# Nanobody edits against a Caudoviricetes tail assembly chaperone

Target, the tail assembly chaperone from Caudoviricetes sp.: MQKIKINATSIGREKPVVLPVTVANVKKTLEFQAKQYNDGKKLEKYFQDGQADTSDVDFLLDNNLVMANQLDNIVKYITDVLELTDEEVEKLNNASTNDVYTLSSEISSKFINPSGEEVEEGGTPSKPQQSINEH

Starting nanobody, numbered sequentially along the chain: QVQLQESGGGLVQAGGSLRLSCAASGNTFFIFYMGWYRQAPGKEREFVAGIVAGSTNYADSVKGRFTISRDNAKNTVYLQMNSLKPEDTAVYYCAAYLFLGASYYWGQGTQVTVSS

All structures and outcomes here are computed predictions, and none has been checked by experiment.

## Aromatic residues in CDR3 and CDR1

The first mutant carries Y104T, in the binder's CDR3, and the predicted verdict is destabilizing for binding. In the starting design, Y104 rests against target F47 and Q51 and hydrogen-bonds to the backbone of target A52. With threonine, the complex cannot be placed reliably, so there are no new contacts to interpret. A short, branched side chain may be a poor stand-in here. The starting design remains the parent, the best design so far and the base for the next edit.

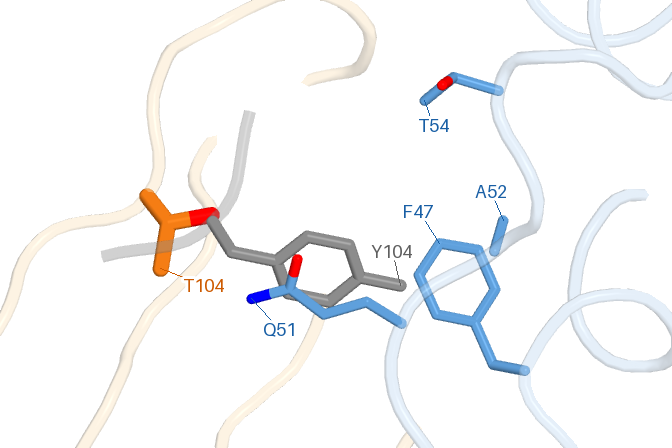
Y104T near target F47, Q51, A52 and T54, with the old side chain in gray, the new one in orange and target residues in blue. Throughout, dashed lines are the polar contacts of just the one model drawn; the text goes by what most predictions agree on, which may be fewer bonds.

Think of F32R, in CDR1, as a predicted downgrade to binding. Binder F32 lies on a nonpolar helical patch formed by target G40, L43 and F47, and the arginine mutant has no dependable binding geometry. Burying a charge on such a surface is likely to be costly. F32 stays.

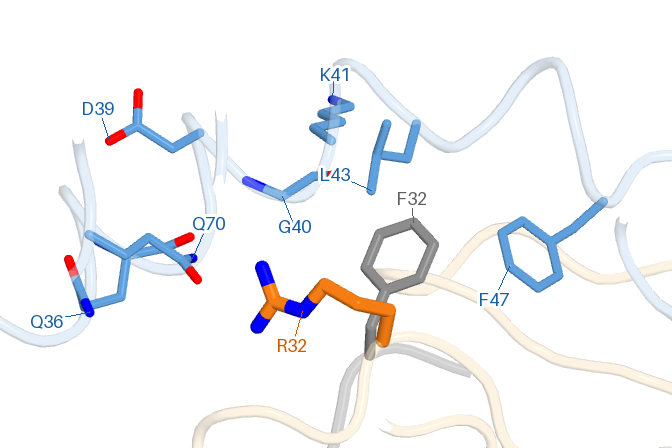
F32R, with the mutant laid onto the parent's pose, near target G40, L43 and F47.

For binding to the target, the CDR1 edit F29L is predicted to be neutral. Binder F29 touches target F32 and S105; leucine keeps S105 and trades target F32 for Q33. The ring appears dispensable, but the parent is unchanged.

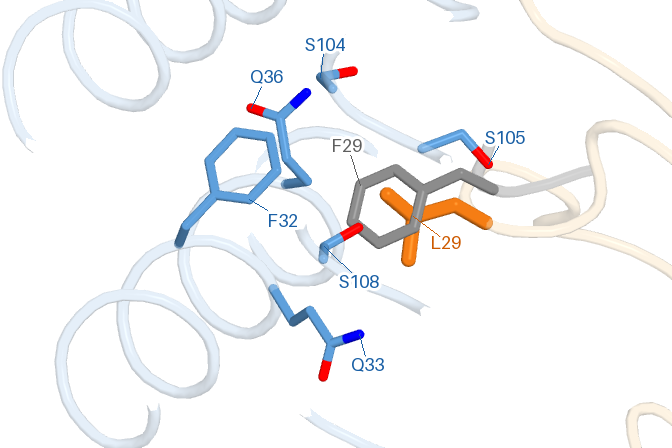
F29L beside target F32, Q33 and S105.

With F99M in CDR3, the mutant outperforms the parent in predicted binding. Binder F99 contacts target G40, L43, V66 and Q70, while its backbone hydrogen-bonds to target N63. Methionine keeps that bond and settles against V66 and M67. A flexible, nonpolar chain may fit between these helices more easily than a rigid ring.

Neighbors adjust too. Binder L100 gains target M67, binder F29 moves from target S105 to N98 and Y101, binder F30 leaves target Q36, and binder N27 loses its hydrogen bond to target N98. F99M is carried forward.

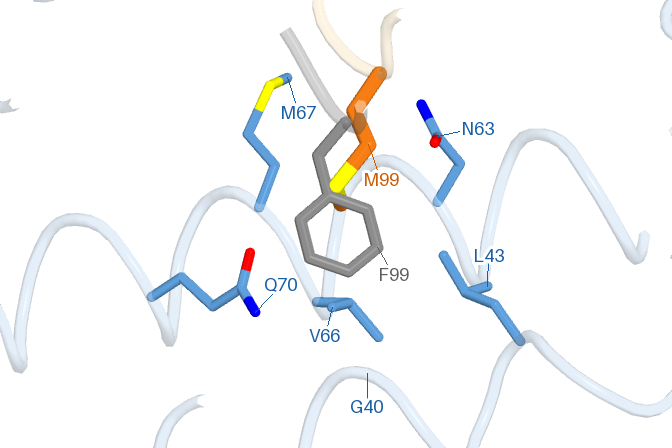
F99M among target L43, N63, V66 and M67.

## The target loop around Q51

The Y33W mutant, edited in CDR1, is built from this new parent and is predicted to be the stronger binder. Binder Y33 contacts only target F47, whereas tryptophan also reaches G50 and Q51 in the adjoining loop. The broader ring plausibly bridges helix and loop. Binder Y37, in the framework, gains packing and a hydrogen bond with target Q51, and binder M99 picks up target L43, though binder F29 lets go of target N98. Y33W joins the parent.

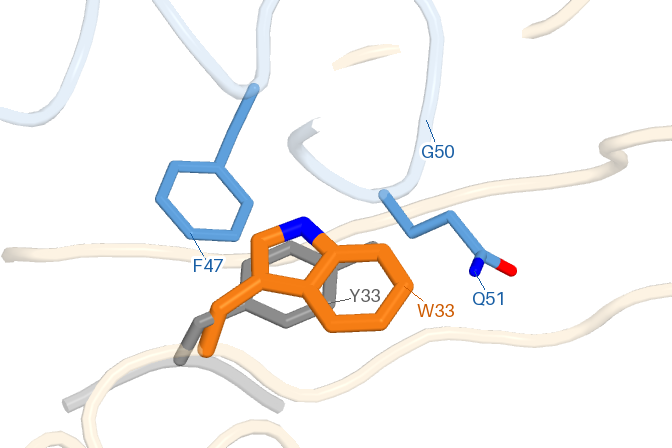
Y33W next to target F47, G50 and Q51.

## Around the rim of the interface

For F30G, in CDR1, the computed verdict is neutral for binding. Binder F30 lies against target T97, N98 and Y101; glycine only grazes Y101, and the binder shifts position. The contacts do not explain why losing a whole ring costs so little. The edit is not kept.

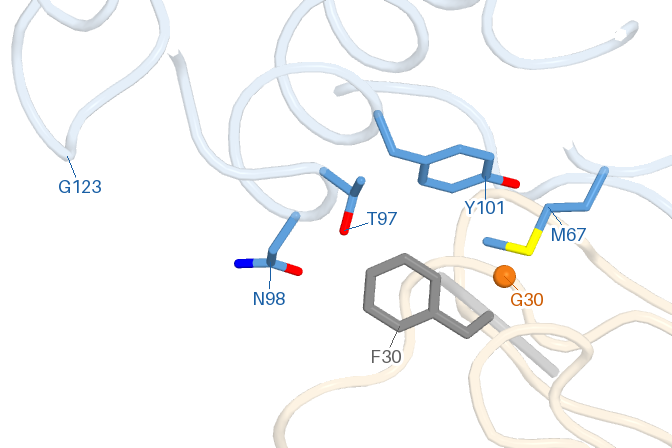
F30G near target T97, N98 and Y101.

S55R, in CDR2, is best seen as a neutral edit for predicted binding. The hydrogen bond from binder S55 to target E44 becomes a salt bridge, while binder A53 loses contact with E44. The charge pair may only repay the cost of taking water from a flexible arginine and holding it still. S55 stays.

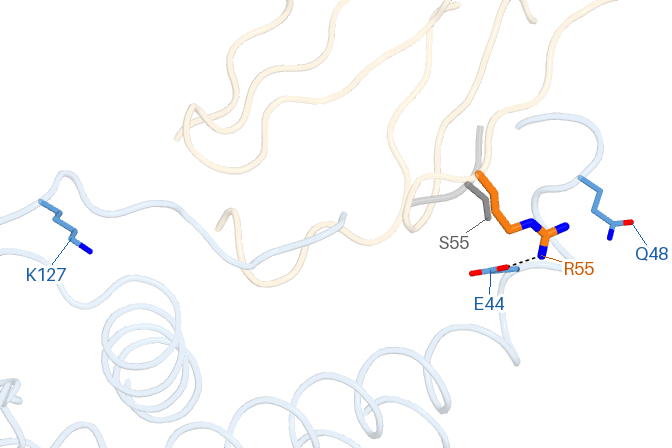
S55R with target E44 and Q48.

Y104S is likewise expected to be neutral for binding to the target. In the current parent, binder Y104 contacts target Q51 and T54 and bonds to the A52 backbone. Serine instead hydrogen-bonds to Q51 in a shifted pose. Binder F30 gains target L71, binder Y37 loses a hydrogen bond to Q51, and binder W106 loses its packing there.

The new bond may compensate for these losses. The contacts do not show why threonine fared worse, and that mutant had a different parent. Y104 is retained.

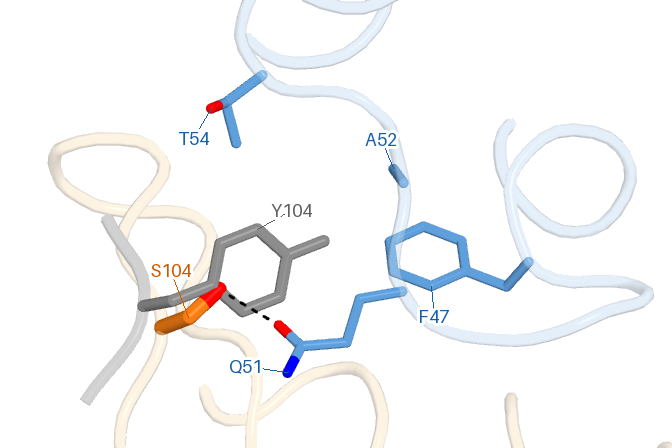
Y104S near target Q51, A52 and T54.

Assessed next is F29I, and in prediction this mutant performs like the parent. Binder F29 now lies along target Y101, T102 and S105, while isoleucine touches N98 and Y101. As with leucine, a smaller side chain finds alternative contacts, and the edit is left behind.

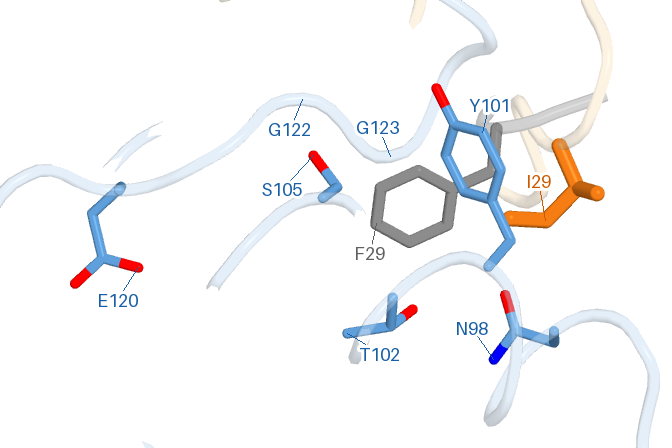
F29I beside target N98, Y101, T102 and S105.

Built from the same parent, the Y104F mutant is the weaker binder in the predictions. Phenylalanine contacts target F47, Q51, A52 and T54, but without the hydroxyl the bond to the A52 backbone disappears. Binder W33 and Y37 also lose packing on target Q51, and Y37 loses a hydrogen bond to it.

Read alongside serine, this suggests that a well-placed polar bond to the loop matters more than ring packing. The threonine result warns that simply having a hydroxyl is not enough. Y104 stays.

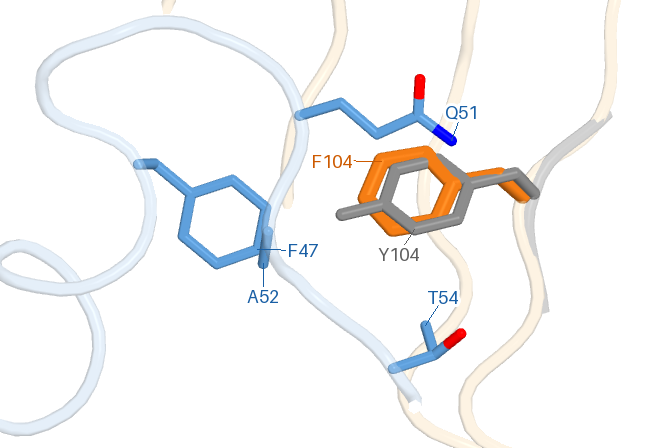
Y104F among target F47, Q51, A52 and T54.

The CDR1 edit N27I receives a predicted verdict of neutral for binding. Both the binder's asparagine and the isoleucine merely brush target N98, so polarity probably matters little at this distance. The parent stands.

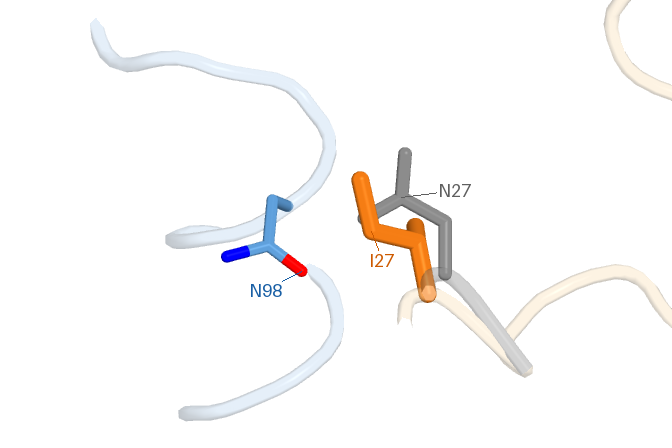
N27I near target N98.

## The target helix from Y37 to F47

Think of A53Q, in CDR2, as a large predicted upgrade to binding. Binder A53 makes only packing contacts, with target Y37 and E44. Glutamine lies along target Y37 and G40 and hydrogen-bonds to the Y37 backbone and to E44. Its length and terminal amide appear to let it fasten CDR2 across successive turns of the helix. A53Q is carried forward.

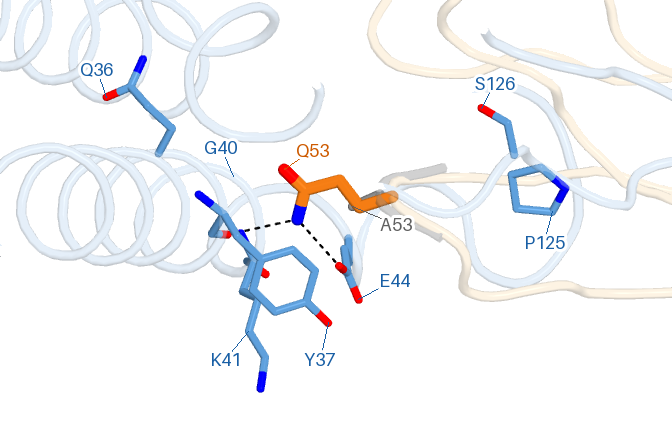
A53Q against target Y37, G40 and E44.

For binding to the target, F32V is predicted to be detrimental. Valine keeps target L43 and F47 but no longer reaches G40 as binder F32 does. Binder Q53 also loses its side-chain bonds to the target Y37 backbone and E44. It instead bonds to Y37 through its own backbone and touches target K41, while binder S55 packs against E44.

Together with arginine, this suggests that position 32 needs both bulk and nonpolar character, perhaps partly to hold Q53 in place. F32 is retained.

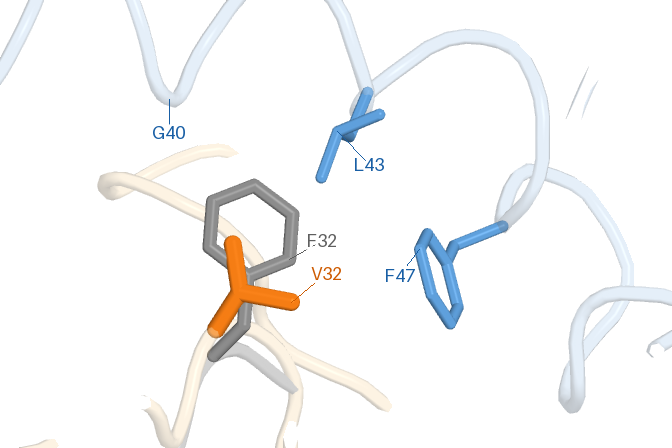
F32V over target G40, L43 and F47.

The mutant with G54L, in CDR2, is computed to bind about as well as the parent. Binder G54 has no lasting contact with the target, and leucine adds packing against target Y37. That contact may be too peripheral to help, or offset by the loss of glycine's backbone freedom. G54 stays.

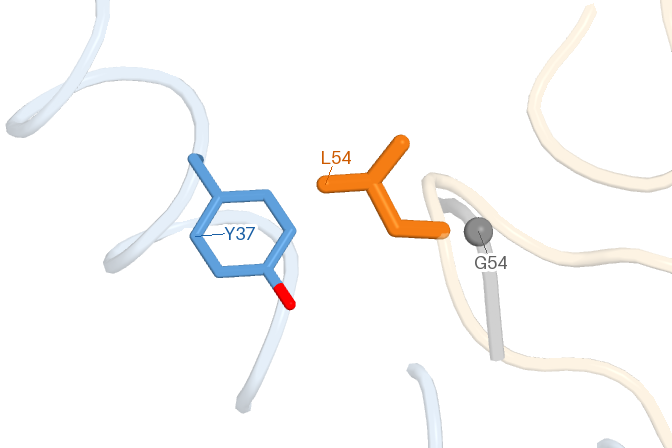
G54L beside target Y37.

## CDR1 beside target Y101

The F29T mutant is predicted to be neither stronger nor weaker than its parent. Binder F29 contacts target Y101, T102 and S105, whereas threonine touches N98 and Y101 and hydrogen-bonds to N98. The pose shifts, and binder F30 gains target L71. Position 29 thus seems to accept small polar as well as nonpolar side chains. The edit is not kept.

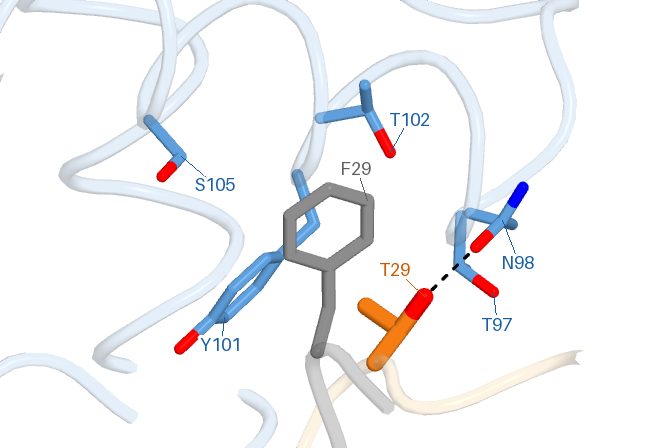
F29T near target N98, Y101, T102 and S105.

## What this target wants

The best design combines F99M, Y33W and A53Q. Its interface is modelled with confidence, and it is predicted to bind far better than the starting nanobody.

Final sequence: QVQLQESGGGLVQAGGSLRLSCAASGNTFFIFWMGWYRQAPGKEREFVAGIVQGSTNYADSVKGRFTISRDNAKNTVYLQMNSLKPEDTAVYYCAAYLMLGASYYWGQGTQVTVSS

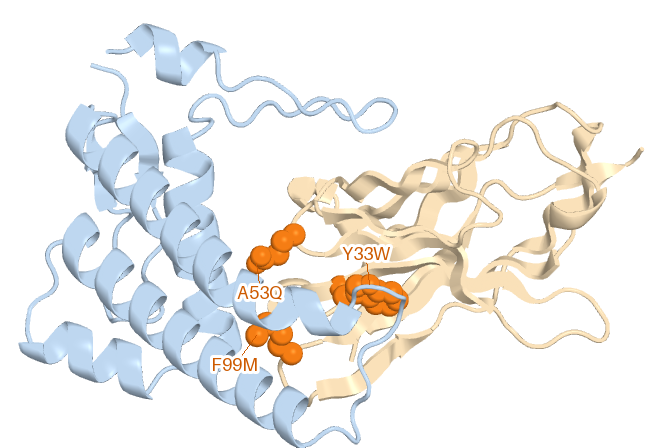
The whole final complex, with the target in pale blue, the binder in pale orange and the side chains that differ from the start as orange spheres.

The predictions favor a nonpolar center held by well-placed hydrogen bonds. Binder position 32 suits a large aromatic over target G40, L43 and F47, position 33 a tryptophan reaching from target F47 to Q51, and position 99 a flexible methionine against target L43, V66 and M67. Glutamine at binder 53, bonding to target E44 and the Y37 backbone, gives the largest predicted gain. Binder 104 favors a side chain that bonds to the target's Q51–A52 loop, with tyrosine retained and serine tolerated.

Binder Y37, N57 and Y97 also hydrogen-bond to target Q51, Q48 and N63, respectively, but were never edited, so their importance is untested. The edits tried at binder 27, 29, 30, 54 and 55 make little difference, even when they add packing or a salt bridge. The predictions argue against a charged or small side chain at binder 32, and against phenylalanine or, at least in the starting design, threonine at binder 104.